# A minibinder at the strand edges of SAP18

The starting design is an 88-residue minibinder that lays a helix and a strand against SAP18, a subunit of a histone deacetylase complex.

Target sequence: MAVESRVTQEEIKKEPEKPIDREKTCPLLLRVFTTNNGRHHRMDEFSRGNVPSSELQIYTWMDATLKELTSLVKEVYPEARKKGTHFNFAIVFMDLKRPGYRVKEIGSTMSGRKGTDDSMTLQSQKFQIGDYLDIAITPPNRAPPSSGRMRPY

Starting binder sequence: SRRFAEELRRRVTEAAMEAFRKLAESGIDALAIVVIIELERNPEGGGYRHTVTIPLGYRPVSEEKRRRALEILEELARQIEEAIRELQ

The binder's first strand pairs with a target strand, with backbone hydrogen bonds from I33 to target Y59 and from V35 to target Q57. Its first helix covers the Y59 side chain with V12, T13, A16 and F20.

All structures here are predicted, and the outcomes come from scoring their interfaces rather than from measurement. Each design is made from, and compared with, the baseline, meaning the best design so far.

## The first helix and the binder's sheet

Design 1 combines A16L, V34M and I36F. In the baseline, A16 touches target Y59, V34 meets target I58 and L72, and I36 meets target L56 and V76. The variant is predicted to bind worse and cannot be placed reliably. All three side chains grow, so crowding is plausible, but no single mutation can be blamed.

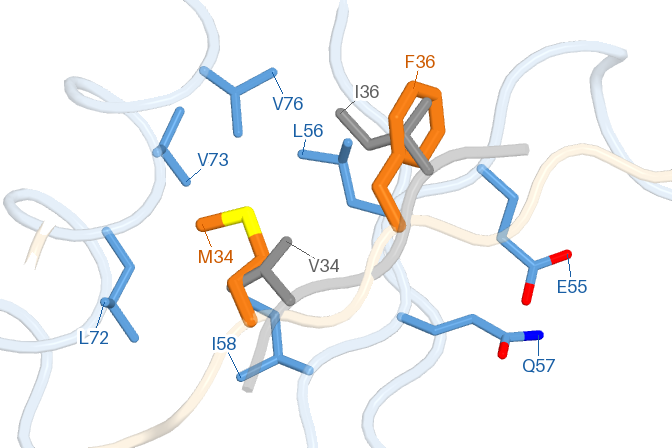
V34M and I36F near target L56, I58, L72 and V76, with old side chains in gray, new ones in orange and target residues in blue. The close-ups each come from a single predicted structure, whose polar contacts are dashed; the text counts only contacts that most of the models share.

Design 2 carries A16W, M17V and L31Y. A16 rests on target Y59 and M17 on target C26 and P27, while L31 touches target E68 and hydrogen-bonds through its backbone to target T60. The modelled interface deteriorates, leaving the pose uncertain. The new aromatic rings may be too bulky, though their effects cannot be separated from that of M17V.

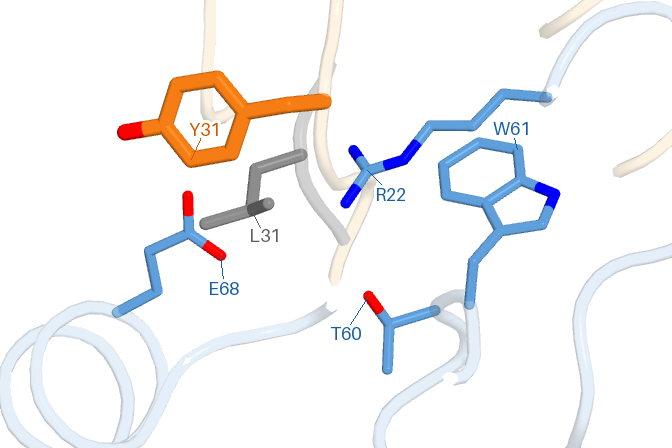
L31Y beside target R22, T60, W61 and E68.

Design 3 makes L31E alone, replacing the leucine next to target T60 and E68. It is inferior by the score. Its contacts are unresolved, but a negative charge here could be repelled by E68.

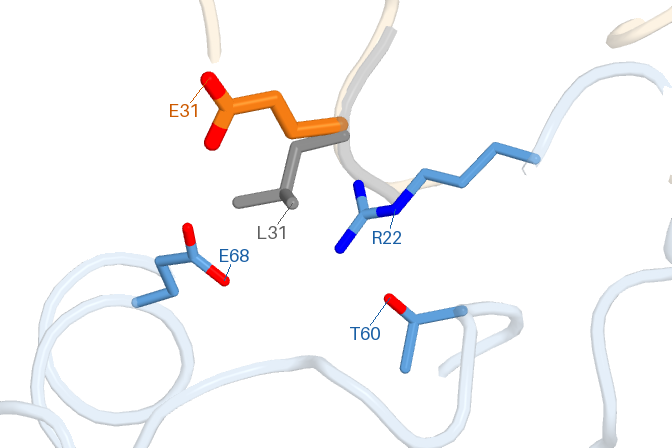
L31E overlaid on the baseline pose, near target R22, T60 and E68.

Design 4 introduces R49P in the second strand, where the arginine has no lasting contact with the target. Predicted binding is worse, and no dependable pose emerges. Proline lacks a backbone amide hydrogen and may disturb the binder's own sheet.

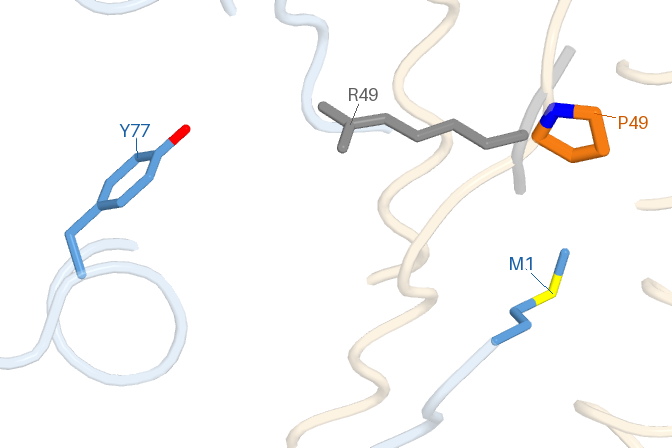
R49P with target M1 and Y77.

In design 5, A32I enlarges an alanine lying against target T60 and L72. The modelled interface deteriorates. The binder's placement is uncertain, but a branched side chain probably needs more room than this site offers.

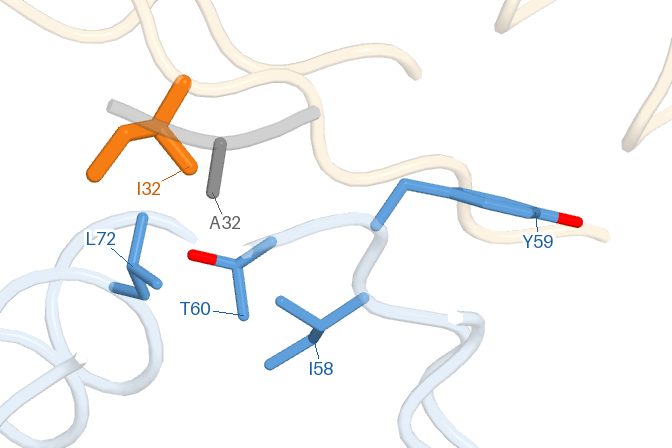
A32I overlaid on the baseline pose, among target I58, Y59, T60 and L72.

Design 6 makes R9K in the first helix, where the arginine lies against target R31 despite their shared positive charge. This variant is predicted to bind worse and has no trustworthy pose. Lysine keeps the charge, so the loss may concern arginine's flat guanidinium group, which can stack on another arginine.

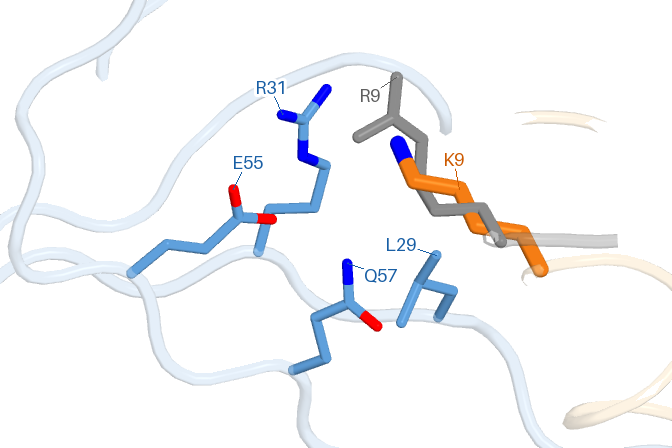
R9K near target L29, R31, E55 and Q57.

## Around the target strand bearing Y59

Design 7 combines R2M, M17E and F20R. R2 hydrogen-bonds to the backbone of target R48, M17 touches target C26 and P27, and F20 nestles among target P27, Y59 and W61. The result is inferior by the score, with no clear placement. Putting charges on a largely nonpolar patch is a likely cost, although the three mutations are not tested separately.

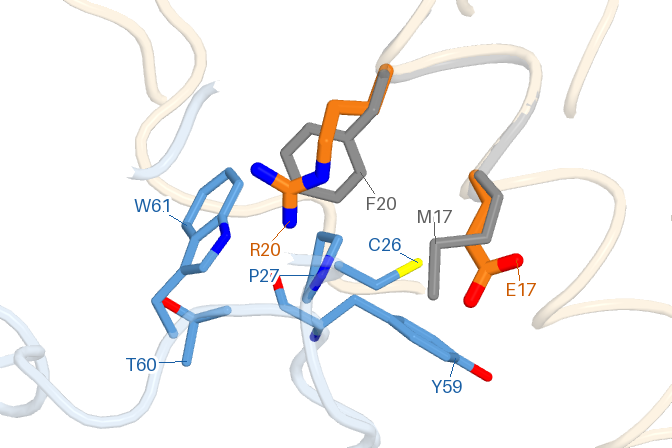
F20R and M17E overlaid on the baseline pose, near target C26, P27, Y59 and W61.

Design 8, I33M, alters the residue whose backbone pairs with target Y59. It is predicted to bind worse, and its contacts cannot be assigned. Methionine can form the same backbone bonds, so the baseline contacts do not explain this; isoleucine's stronger preference for strands may matter.

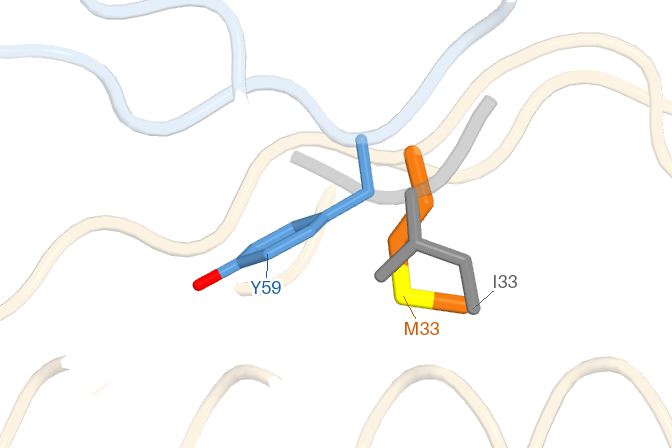
I33M overlaid on the baseline pose, beside target Y59.

Design 9 makes A32Q at the alanine facing target T60 and L72. The modelled interface deteriorates and the pose is unresolved. Since polar glutamine and nonpolar isoleucine both fare poorly, size seems the likely limit.

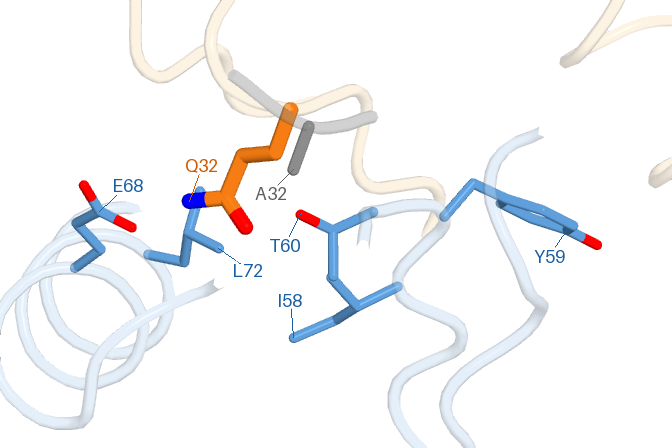
A32Q overlaid on the baseline pose, near target I58, T60, E68 and L72.

Design 10 brings together L31I, V35A and R49H. L31 contacts target T60 and E68, V35 pairs with target Q57 and touches Y59, and R49 has no regular partner. By the score, the design is inferior, and it lacks a reliable pose. Altered branching at position 31 or reduced packing at 35 could contribute, but neither is isolated.

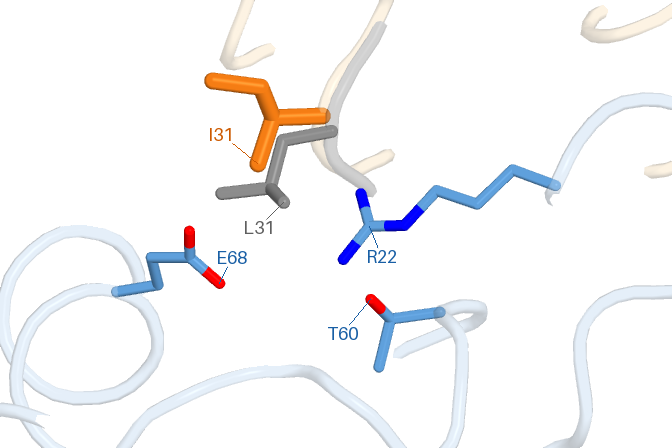
L31I overlaid on the baseline pose, with target R22, T60 and E68.

Design 11 places T53I in the second strand, at a threonine without consistent target contact. Predicted binding worsens. The variant cannot be positioned with confidence, and the contacts offer no explanation.

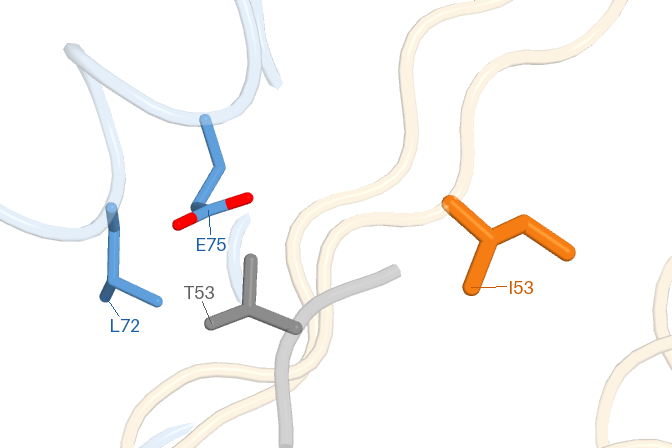
T53I overlaid on the baseline pose, near target L72 and E75.

In design 12, V12F changes one of the helix residues covering target Y59. The modelled interface deteriorates, with no settled pose. A phenyl ring may be too large to fit between the helix and the tyrosine.

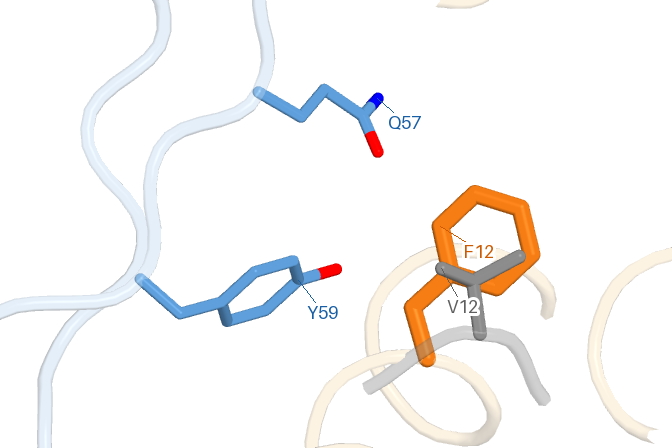
V12F beside target Q57 and Y59.

Design 13 makes V34E, where valine sits against target I58 and L72. It is predicted to bind worse. The new contacts are unknown, but burying a carboxylate between hydrophobic side chains would probably strip it of water without supplying a partner.

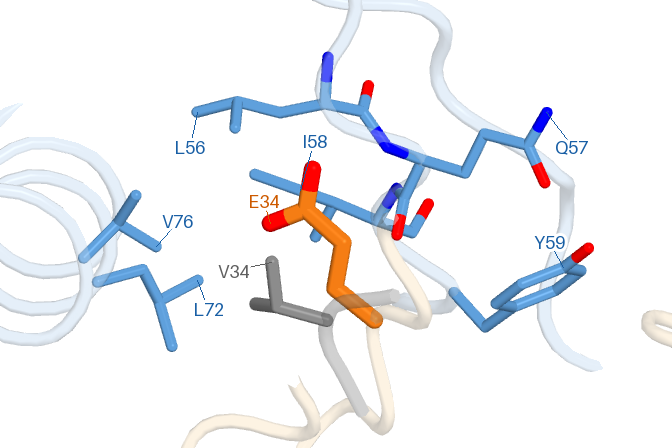
V34E overlaid on the baseline pose, among target L56, I58, L72 and V76.

## The second strand and its surroundings

Design 14 introduces T51Y at a second-strand position that makes no sustained contact with the target. It is about level by the score, so the starting design remains the baseline. The pose shifts, but tyrosine also finds no steady partner, which may be why it is tolerated.

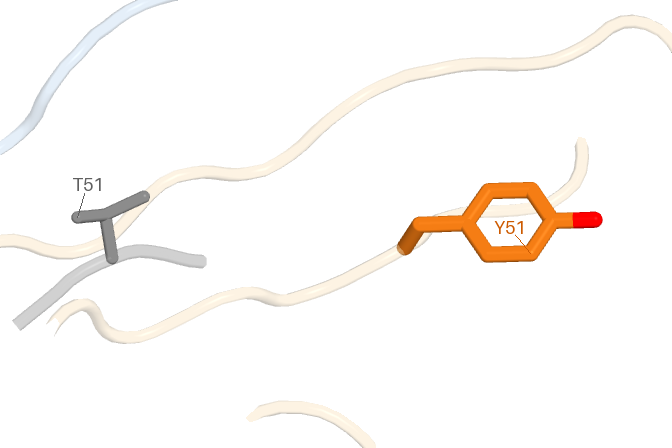
T51Y with the baseline binder overlaid on the new pose and no target residue close enough to draw.

Design 15 combines V12T, I36K and R49D. V12 touches target Y59, I36 lies against target L56 and V76, and R49 has no persistent contact. This design is predicted to bind far better and becomes the baseline, carrying all three mutations forward.

In the shifted pose, T12 still touches Y59 and D49 has no steady partner. K36 keeps the contact with L56 and adds a hydrogen bond to target Y77. Elsewhere, binder T13 gains a backbone hydrogen bond to Y59, binder I33 settles against that same tyrosine, and binder A32 loses touch with target T60. Lysine plausibly suits position 36 because its hydrocarbon stem can lie along a leucine while its tip reaches a polar group. The gain, however, can be assigned only to the three mutations together.

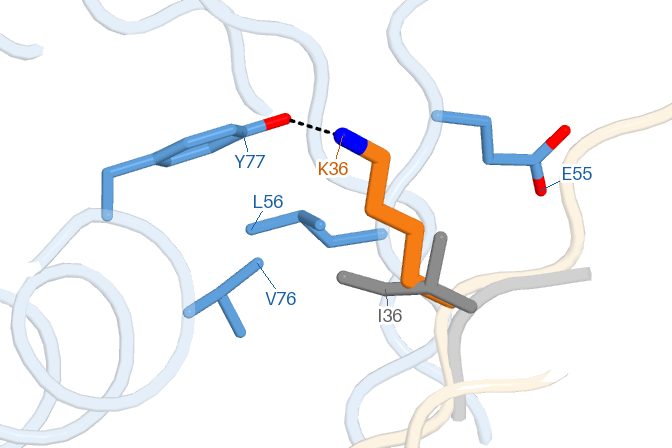
I36K near target E55, L56, V76 and Y77.

Design 16 makes P55V, replacing a second-strand proline that touches E75 on a target helix. The modelled interface improves, and the mutation joins the baseline. V55 still touches E75, but the pose shifts: the backbone of binder L31 gains a hydrogen bond to target R22, while binder I33 gives up its packing against target Y59. Valine favors strands and restores a backbone amide hydrogen, so the benefit may come from a more regular strand.

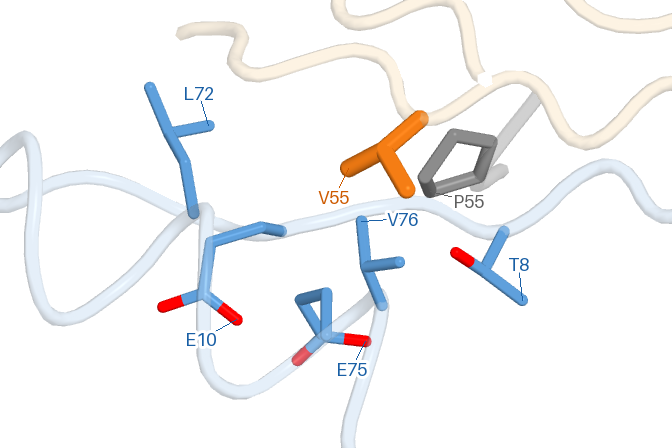
P55V with the previous binder overlaid on the new pose, near target T8, E10, L72, E75 and V76.

Design 17 makes E81Q in the second helix, where glutamate hydrogen-bonds to target S5. Predicted binding is essentially unchanged, and the baseline keeps E81. Q81 has no stable target contact; meanwhile binder V35 comes against target Y59, and binder R2 approaches the like-charged target R48. The bond to S5 therefore appears dispensable.

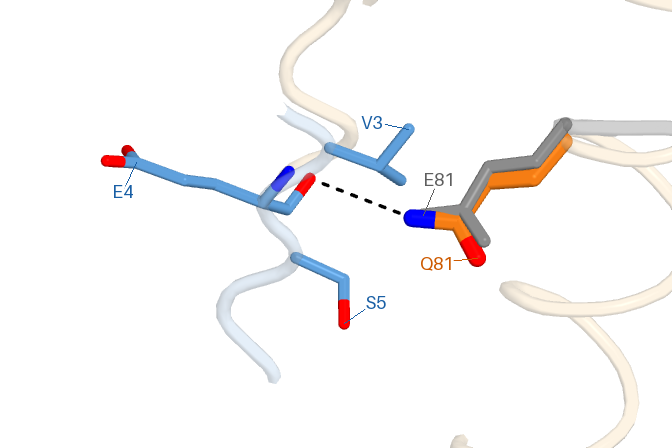
E81Q beside target V3, E4 and S5.

## The whole interface

The best design overall is design 16, which carries V12T, I36K, R49D and P55V. It is predicted to bind far better than the start, and its interface is modelled with confidence.

Final binder sequence: SRRFAEELRRRTTEAAMEAFRKLAESGIDALAIVVKIELERNPEGGGYDHTVTIVLGYRPVSEEKRRRALEILEELARQIEEAIRELQ

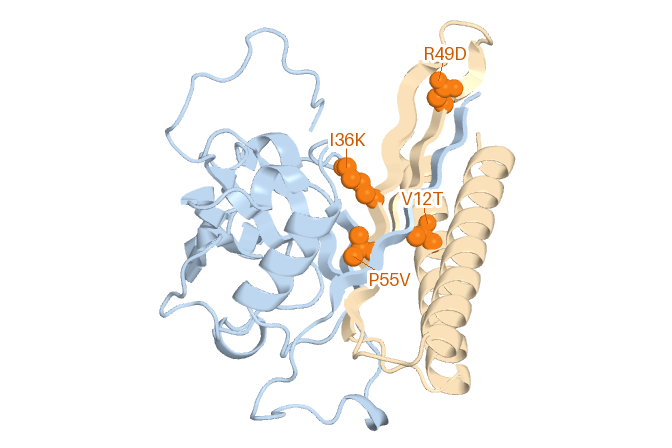
The final complex, with the target in pale blue, the binder in pale orange and the side chains of V12T, I36K, R49D and P55V as orange spheres.

The predictions favor a binder that pairs with two SAP18 strands. Binder I33 and V35 bond to the backbone of target Y59 and Q57, while binder H50, V52, I54, L56 and Y58 form a ladder of backbone bonds along target E4 to E10. In this final model, binder D49 also hydrogen-bonds to the backbone of target A2, and binder L70 and L73 cover target V7. Proline is best avoided in the second strand, at both 49 and 55.

Around target P27, Y59 and W61, the favored helix offers a hydrogen-bonding T13, a small A16 and hydrophobic M17 and F20, with a compact residue at 12 and arginine rather than lysine at 9. On the first strand, the predictions favor leucine at 31, alanine at 32, isoleucine at 33 and a nonpolar valine at 34. Lysine at 36 reaches target Y77, though it is tested only in combination. The clearest side-chain features to avoid are added bulk at 12 or 32 and negative charge at 31 or 34.